Engineer: The binder covers a stretch of helices, a neighboring sheet and several loops on dihydrofolate reductase from Seleniivibrio.

The target sequence is MKELYLIAAMTKDRVIGSDGKMPWHIPQDLKMFRKITTGNIVVMGRKTYESIGKPLPERENIVLSHTPVEGVTVCGSILEAVRIGELSDKKLFFIGGAEVYGQVINIVSHMLISWINGSHKGDSYFPEIDFSEWHEADKAYYDDFTMVHYTRRQSSSYSLI

The starting minibinder is SRRASPRSFIRDILGGSISEEELEALLDENDRIEAELSVMSLEEFVEKNPEYAGNGYYADPEQ

Computed backbone of the complex, before any changes:
């Protein structure tokens, strides 16, 4: 079964961006993001891609857009991007922005969240998280953030019917 | 605890796709970053380590 991932960094109150950028700069989180996604598929919204300015190296880049984007694979829908992932042995990570996270939070089975310490003002937010739907499978503590692996809880059909 | 360590976390996510040698290198690099940031500013760190000059979205620095 193909499992879908999102990877995100956010504050306690779910700030993910300000003025088209992350409001923090944390080298260890960047290193972890690169290591986890390298060799895999990353899917992002058009605005996130334009803010990055070029494809992320050593990864298959998919940009969600209704119009062509030169030099990258473009999908017009989440479903189209998922189909590409289903044809591959690589993991597929949704990497933002806010609109993409909102569209995929109900279909991914894994979240990799870097919980950024401290307060940061922002204008872009990760969707509300129903933590009753998620099991905390593992975590790593760092000075400036904690990275947590969440897996989606399965309904217990054994106990209900 | 093993559940809270970077080693356990990286192995959980990457499994067999990361060799023991690669895992040790990643952990050593994380330790180096922490050590350097304990004695220098982020600006000084990025000047010395331009590969960590992010653009505000997990982008690699231009080279």
């Amino acid at each position: 079964m193909k499992e879908l991932y999102l990877i995100a960094a956010m504050t306690k109150d779910r700030v993910i961006g300000s003025d088209g950028k992350m409001p923090w700069h944390i080298p260890q989180d960047l290193k972890m993001f690169r290591k986890i996604t390298t060799g895999n598929i990353v899917v992002m919204g058009r605005k996130t891609y334009e803010s990055i300015g070029k494809p992320l190296p050593e990864r298959e880049n998919i940009v969600l857009s209704h119009t062509p984007v030169e030099g990258v694979t473009v999908c017009g829908s989440i479903l189209e991007a998922v189909r590409i992932g289903e044809l591959s042995d690589k993991k597929l990570f949704f990497i933002g922005g806010a609109e993409v996270y909102g569209q995929v939070i109900n279909i991914v089975s894994h979240m990799l969240i870097s919980w950024i310490n401290g307060s940061h003002k922002g204008d872009s937010y990760f969707p509300e998280i129903d933590f009753s739907e998620w099991h905390e499978a593992d975590k790593a503590y760092y000075d400036d953030f904690t990275m947590v692996h969440y897996t989606r809880r399965q309904s217990s059909s054994y106990s209900l019917i | 605890s093993r559940r809270a360590s970077p080693r356990s976390f990286i192995r959980d996510i990457l499994g067999g796709s990361i060799s023991e040698e690669e895992l040790e290198a990643l952990l050593d690099e994380n330790d180096r970053i922490e050590a350097e940031l304990s004695v220098m500013s982020l600006e000084e760190f990025v000047e010395k380590n331009p590969e960590y000059a992010g653009n505000g979205y997990y982008a690699d620095p231009e080279q």

What does F9K do in the binder's first helix?

Analyst: Every structure and binding effect here is a computed estimate, presumably reasonable but unmeasured. F9K is a far poorer predicted binder than the start. Binder Phe9 lies against target Met32 and sheet residues including Met147 and His149, while the lysine variant has no reliable placement. Burying a charge there is probably costly.

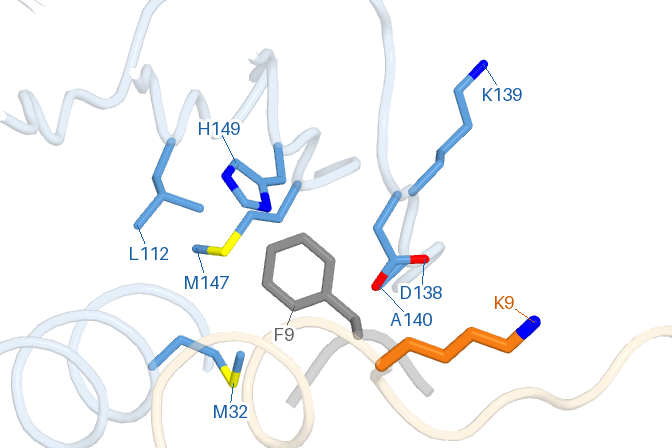
F9K is shown with the old side chain gray, the new one orange, and target residues including Met32, Met147 and His149 blue. Here and below, any dashes link polar atoms that lie close in one sampled model; the description keeps to bonds found in a majority of the models.

Engineer: And D60G, in the binder's tail loop?

Analyst: The calculation is indifferent. Glycine gives up salt bridges to target Arg34 and Arg59, while binder Asn55 gains a hydrogen bond to the target's Ser51 backbone.

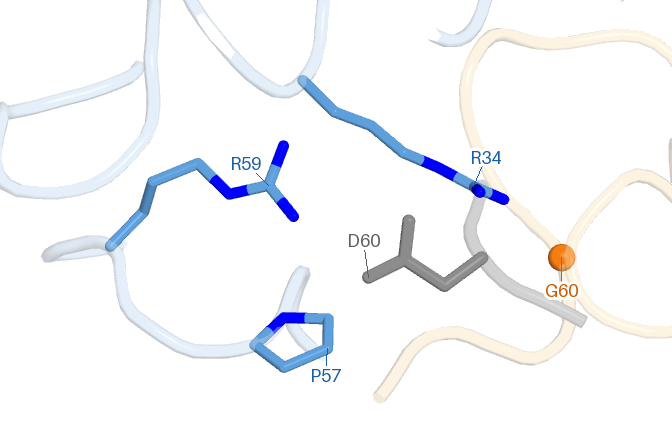
D60G is shown with target Arg34, Pro57 and Arg59.

Engineer: What about I10R, N30D and A59F together?

Analyst: That variant is strongly disfavored by the calculation. Originally, binder Ile10 rests on target Met32, binder Asn30 hydrogen-bonds through its backbone to target Gln28, and binder Ala59 grazes target Ile52. No dependable complex emerges afterward, and no single swap can be blamed.

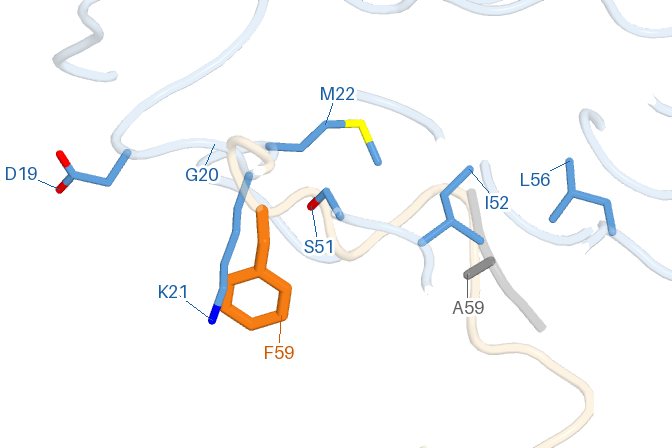
A59F is overlaid on the earlier pose near target Met22, Ile52 and Leu56.

Engineer: How does E62D fare?

Analyst: Predicted binding is about the same. Binder Glu62, near the chain's end, has no lasting contact, and aspartate only brushes target Lys54.

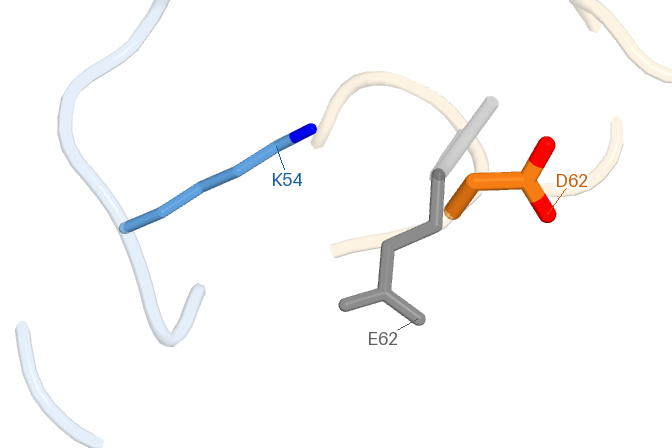
E62D is shown beside target Lys54.

Engineer: And L14Q with G54A and N55Q?

Analyst: It is a much poorer predicted binder. In the start, binder Leu14 leans on target Lys35, while binder Gly54 and Asn55 hydrogen-bond to target His25 and Ile52, respectively. The variant cannot be placed with confidence, leaving the cause unresolved.

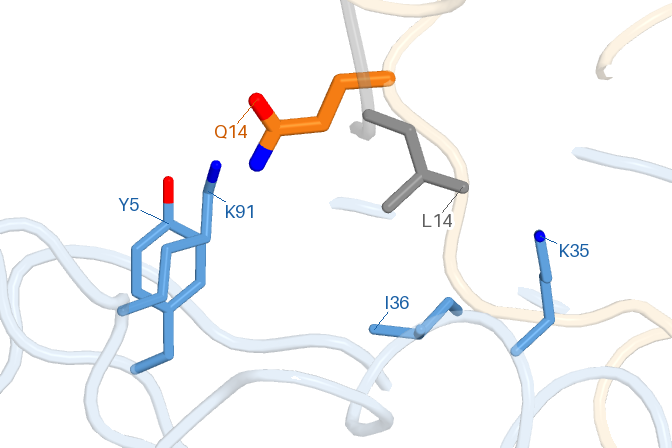
L14Q is overlaid on the earlier pose near target Lys35, Ile36 and Lys91.

Engineer: What does N30I do in the second helix?

Analyst: The calculation strongly favors it, and it becomes the current lead. Asparagine offers a backbone hydrogen bond to target Gln28, whereas isoleucine nestles among target Gln28, Lys31 and Tyr142. The aromatic ring and the carbon stretches of those polar side chains probably suit a nonpolar partner. Binder Ile13 also gains a backbone hydrogen bond to target Lys91.

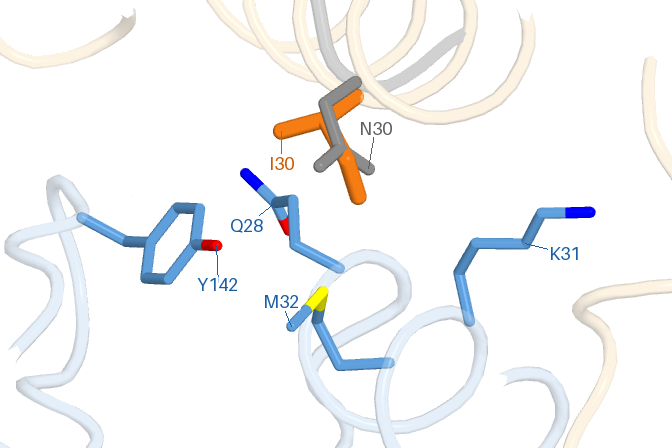
N30I is shown among target Gln28, Lys31, Met32 and Tyr142.

Engineer: With N30I carried forward, what does D60G do?

Analyst: It is neither favored nor disfavored. The salt bridges to target Arg34 and Arg59 disappear, as does packing against target Pro57, suggesting these contacts add little overall.

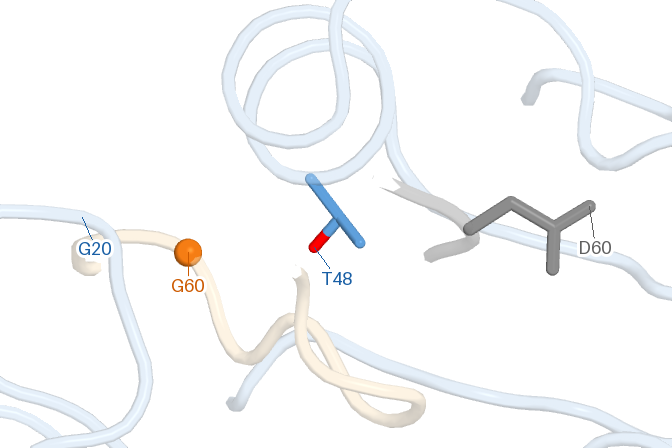
D60G is shown near target Gly20 and Thr48, with the old binder laid onto the new pose.

Engineer: And R2S, at the start of the first helix?

Analyst: The prediction stays level with the current lead. Arginine only skims target Tyr141, and serine has no persistent partner, so little is lost.

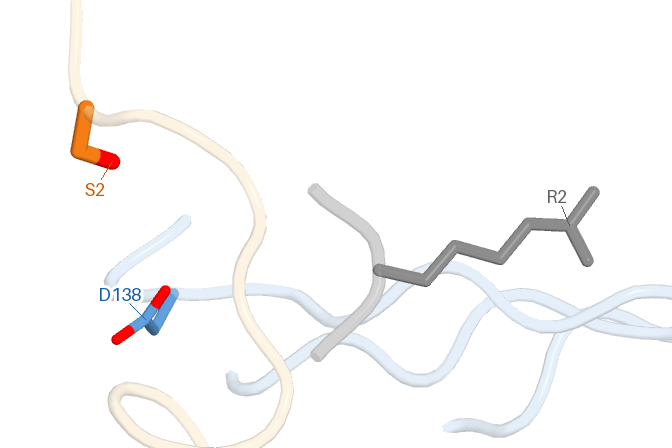
R2S is shown near target Asp138, with the old binder laid onto the new pose.

Engineer: What about E62D on this background?

Analyst: It is an equally good predicted binder, roughly, and is not kept. Unlike glutamate, aspartate forms a salt bridge with target Lys54. Competition from water may limit that pair's value.

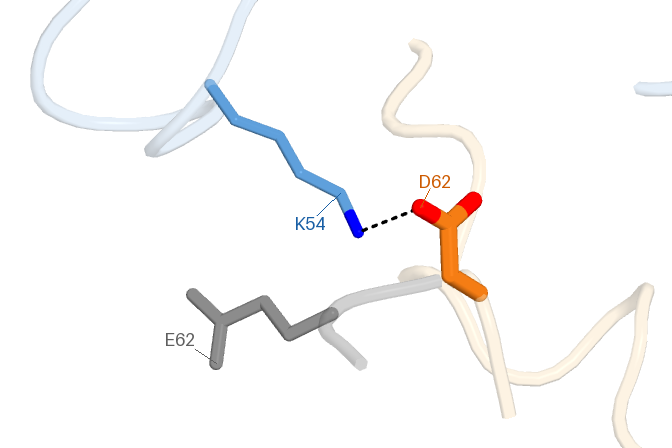
E62D is shown beside target Lys54, with the old binder laid onto the new pose.

Engineer: How does I13A fare in the first helix?

Analyst: The calculation heavily disfavors it. Binder Ile13 sits against target Ile36, Leu112 and His149, and with alanine no convincing arrangement appears. A methyl group is probably too small to cover this largely nonpolar patch.

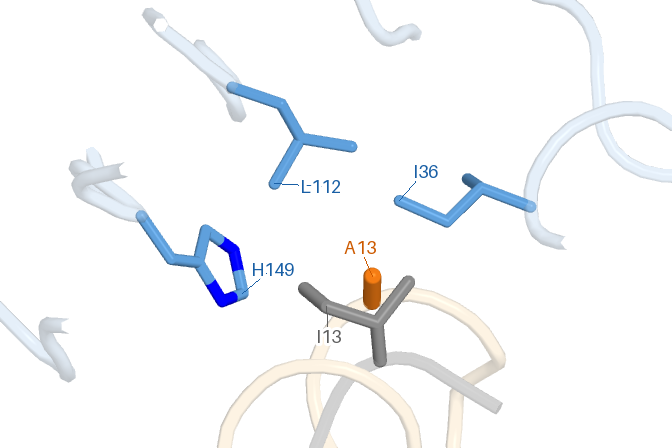
I13A is shown with target Ile36, Leu112 and His149.

Engineer: And I30V, V46L and D60G combined?

Analyst: They make a poorer predicted binder. Binder Val30 keeps target Gln28 and Tyr142 but loses Lys31. Binder Leu46, in the third helix, presses more closely on target His25. The tail loses its salt bridges and the backbone bond from binder Gly56 to target Met22. D60G alone is neutral, which points toward the other swaps or the combination.

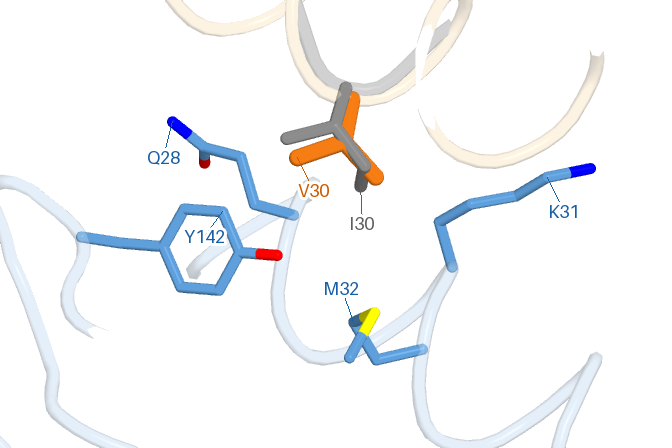
I30V is shown among target Gln28, Lys31, Met32 and Tyr142.

Engineer: What comes of F9L, E22Q and N55Y?

Analyst: This variant is sharply disfavored by the calculation. It replaces the binder's Phe9 ring on the target sheet, a second-helix glutamate grazing target Lys35, and the tail's Asn55. No trustworthy pose remains. Losing the ring may matter, as F9K suggests, but that swap is not isolated here.

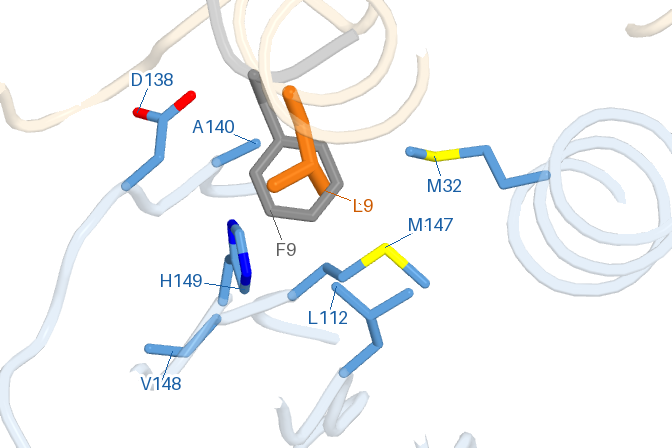
F9L is shown with target residues including Met32, Met147 and His149.

Engineer: And V39I, in the second helix?

Analyst: It is a poorer predicted binder. Neither side chain touches the target steadily. Binder Ile30 shifts from target Gln28 and Lys31 to Met32, but the contacts do not explain why.

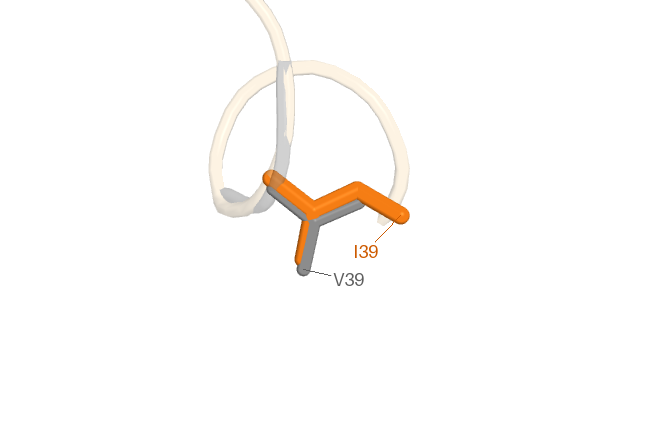
V39I is shown with no target residue close enough to draw.

Engineer: What does Y58L do in the tail?

Analyst: The calculation disfavors it by a wide margin. Binder Tyr58 fits against target Met22 and Phe33 and hydrogen-bonds to target Asp29 and the Ala9 backbone. Leucine touches target Phe33, Ile52 and Ile95 but cannot make those bonds, and backbone bonds from binder Glu51 and Gly56 also vanish. This pocket apparently suits a ring with a polar tip.

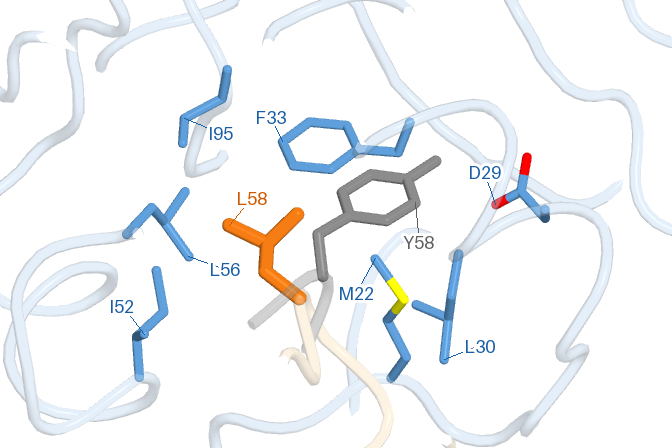
Y58L is shown with target residues including Met22, Asp29, Phe33 and Ile95.

Engineer: What about R2L, S5Q and P6R in the first helix?

Analyst: That variant is a far better predicted binder and becomes the current lead. Binder Leu2, like the arginine, hardly reaches target Tyr141. Where serine makes only glancing contact, binder Gln5 lies along target Lys139, Ala140 and Tyr141. Binder Arg6 trades proline's contact with target Ala140 for Tyr142. Both Gln5 and Arg6 hydrogen-bond to the target's Tyr141 backbone, plausibly fastening helix to strand, though no swap earns the credit alone.

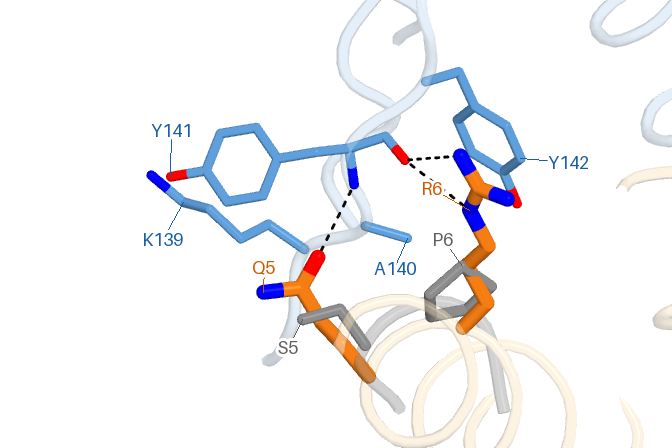
S5Q and P6R are shown along target Lys139, Ala140, Tyr141 and Tyr142.

Engineer: With those three carried forward, how does A59F fare?

Analyst: Predicted binding hardly moves. The backbone hydrogen bond to target Arg34 persists, and the ring adds contact with target Ile52 without evident benefit, so alanine stays.

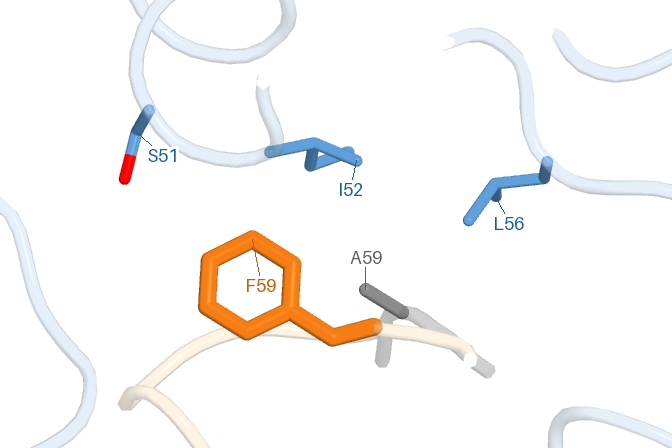
A59F is shown with target Ser51, Ile52 and Leu56.

Engineer: And Q5V, R6I and L42N?

Analyst: Together they give a far poorer predicted binder. Valine and isoleucine side chains cannot hydrogen-bond to the target's Tyr141 backbone, and asparagine replaces a third-helix leucine resting on target His25 and Pro27. The variant's placement is uncertain, and any of these losses could contribute.

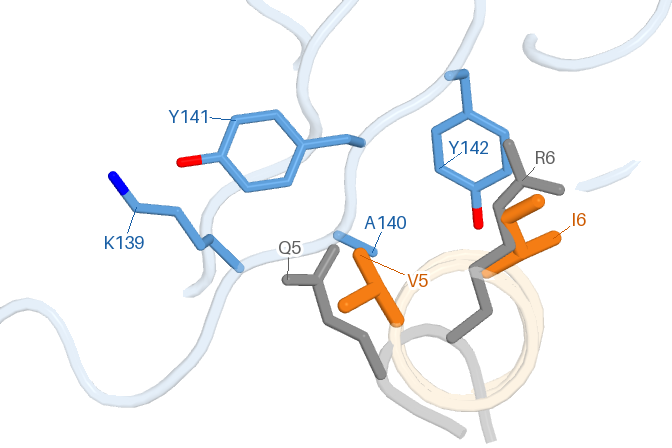
Q5V and R6I are overlaid on the earlier pose along target Lys139 through Tyr142.

Engineer: What does P61D do in the tail?

Analyst: The calculation shows no real preference, so the current lead stands. Proline and aspartate both just brush target Arg34, and no salt bridge forms.

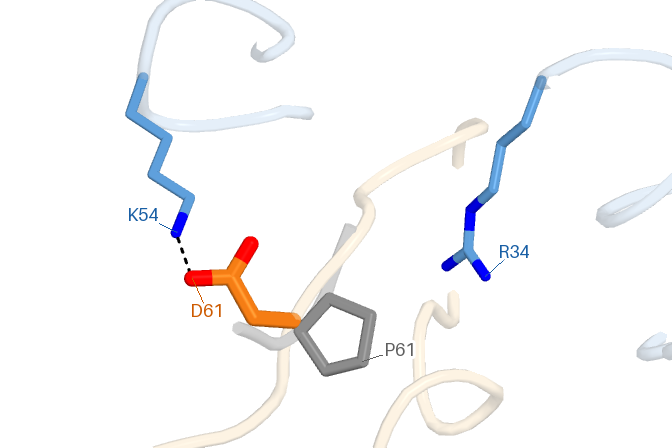
P61D is shown with target Arg34 and Lys54.

Engineer: Which design comes out best overall?

Analyst: The one carrying R2L, S5Q, P6R and N30I, a far better predicted binder than the start, with a confidently modelled interface.

Its sequence is SLRAQRRSFIRDILGGSISEEELEALLDEIDRIEAELSVMSLEEFVEKNPEYAGNGYYADPEQ

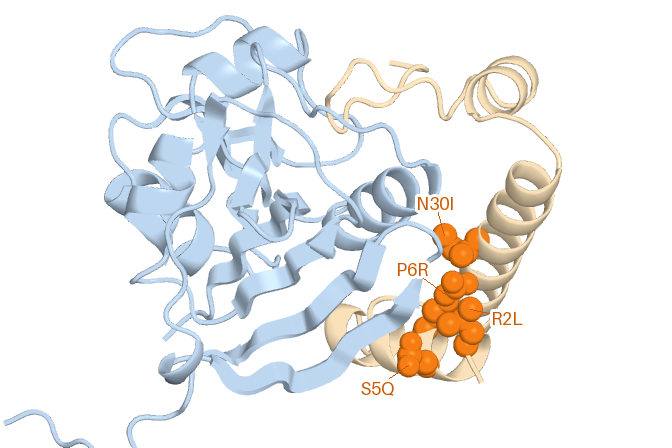
The final complex shows the target in pale blue and the binder in pale orange, with side chains that differ from the start as orange spheres.

Engineer: What does this target want from a binder?

Analyst: The predictions favor substantial nonpolar side chains on the binder's helices: Phe9 against the sheet, Ile13 beside target Ile36 and Leu112, and Ile30 between target Gln28, Lys31 and Tyr142. They favor tyrosine at binder position 58, combining packing with a hydrogen bond to target Asp29. Long hydrogen-bond donors at binder positions 5 and 6 appear to suit the target's Tyr141 backbone, though that evidence comes from combined swaps.

On the binder, the predictions argue against lysine at position 9, shrinking position 13, or leucine at 58, and even a swap away from the interface, like V39I, can cost something. Adding or removing salt bridges near the tail's end makes little predicted difference.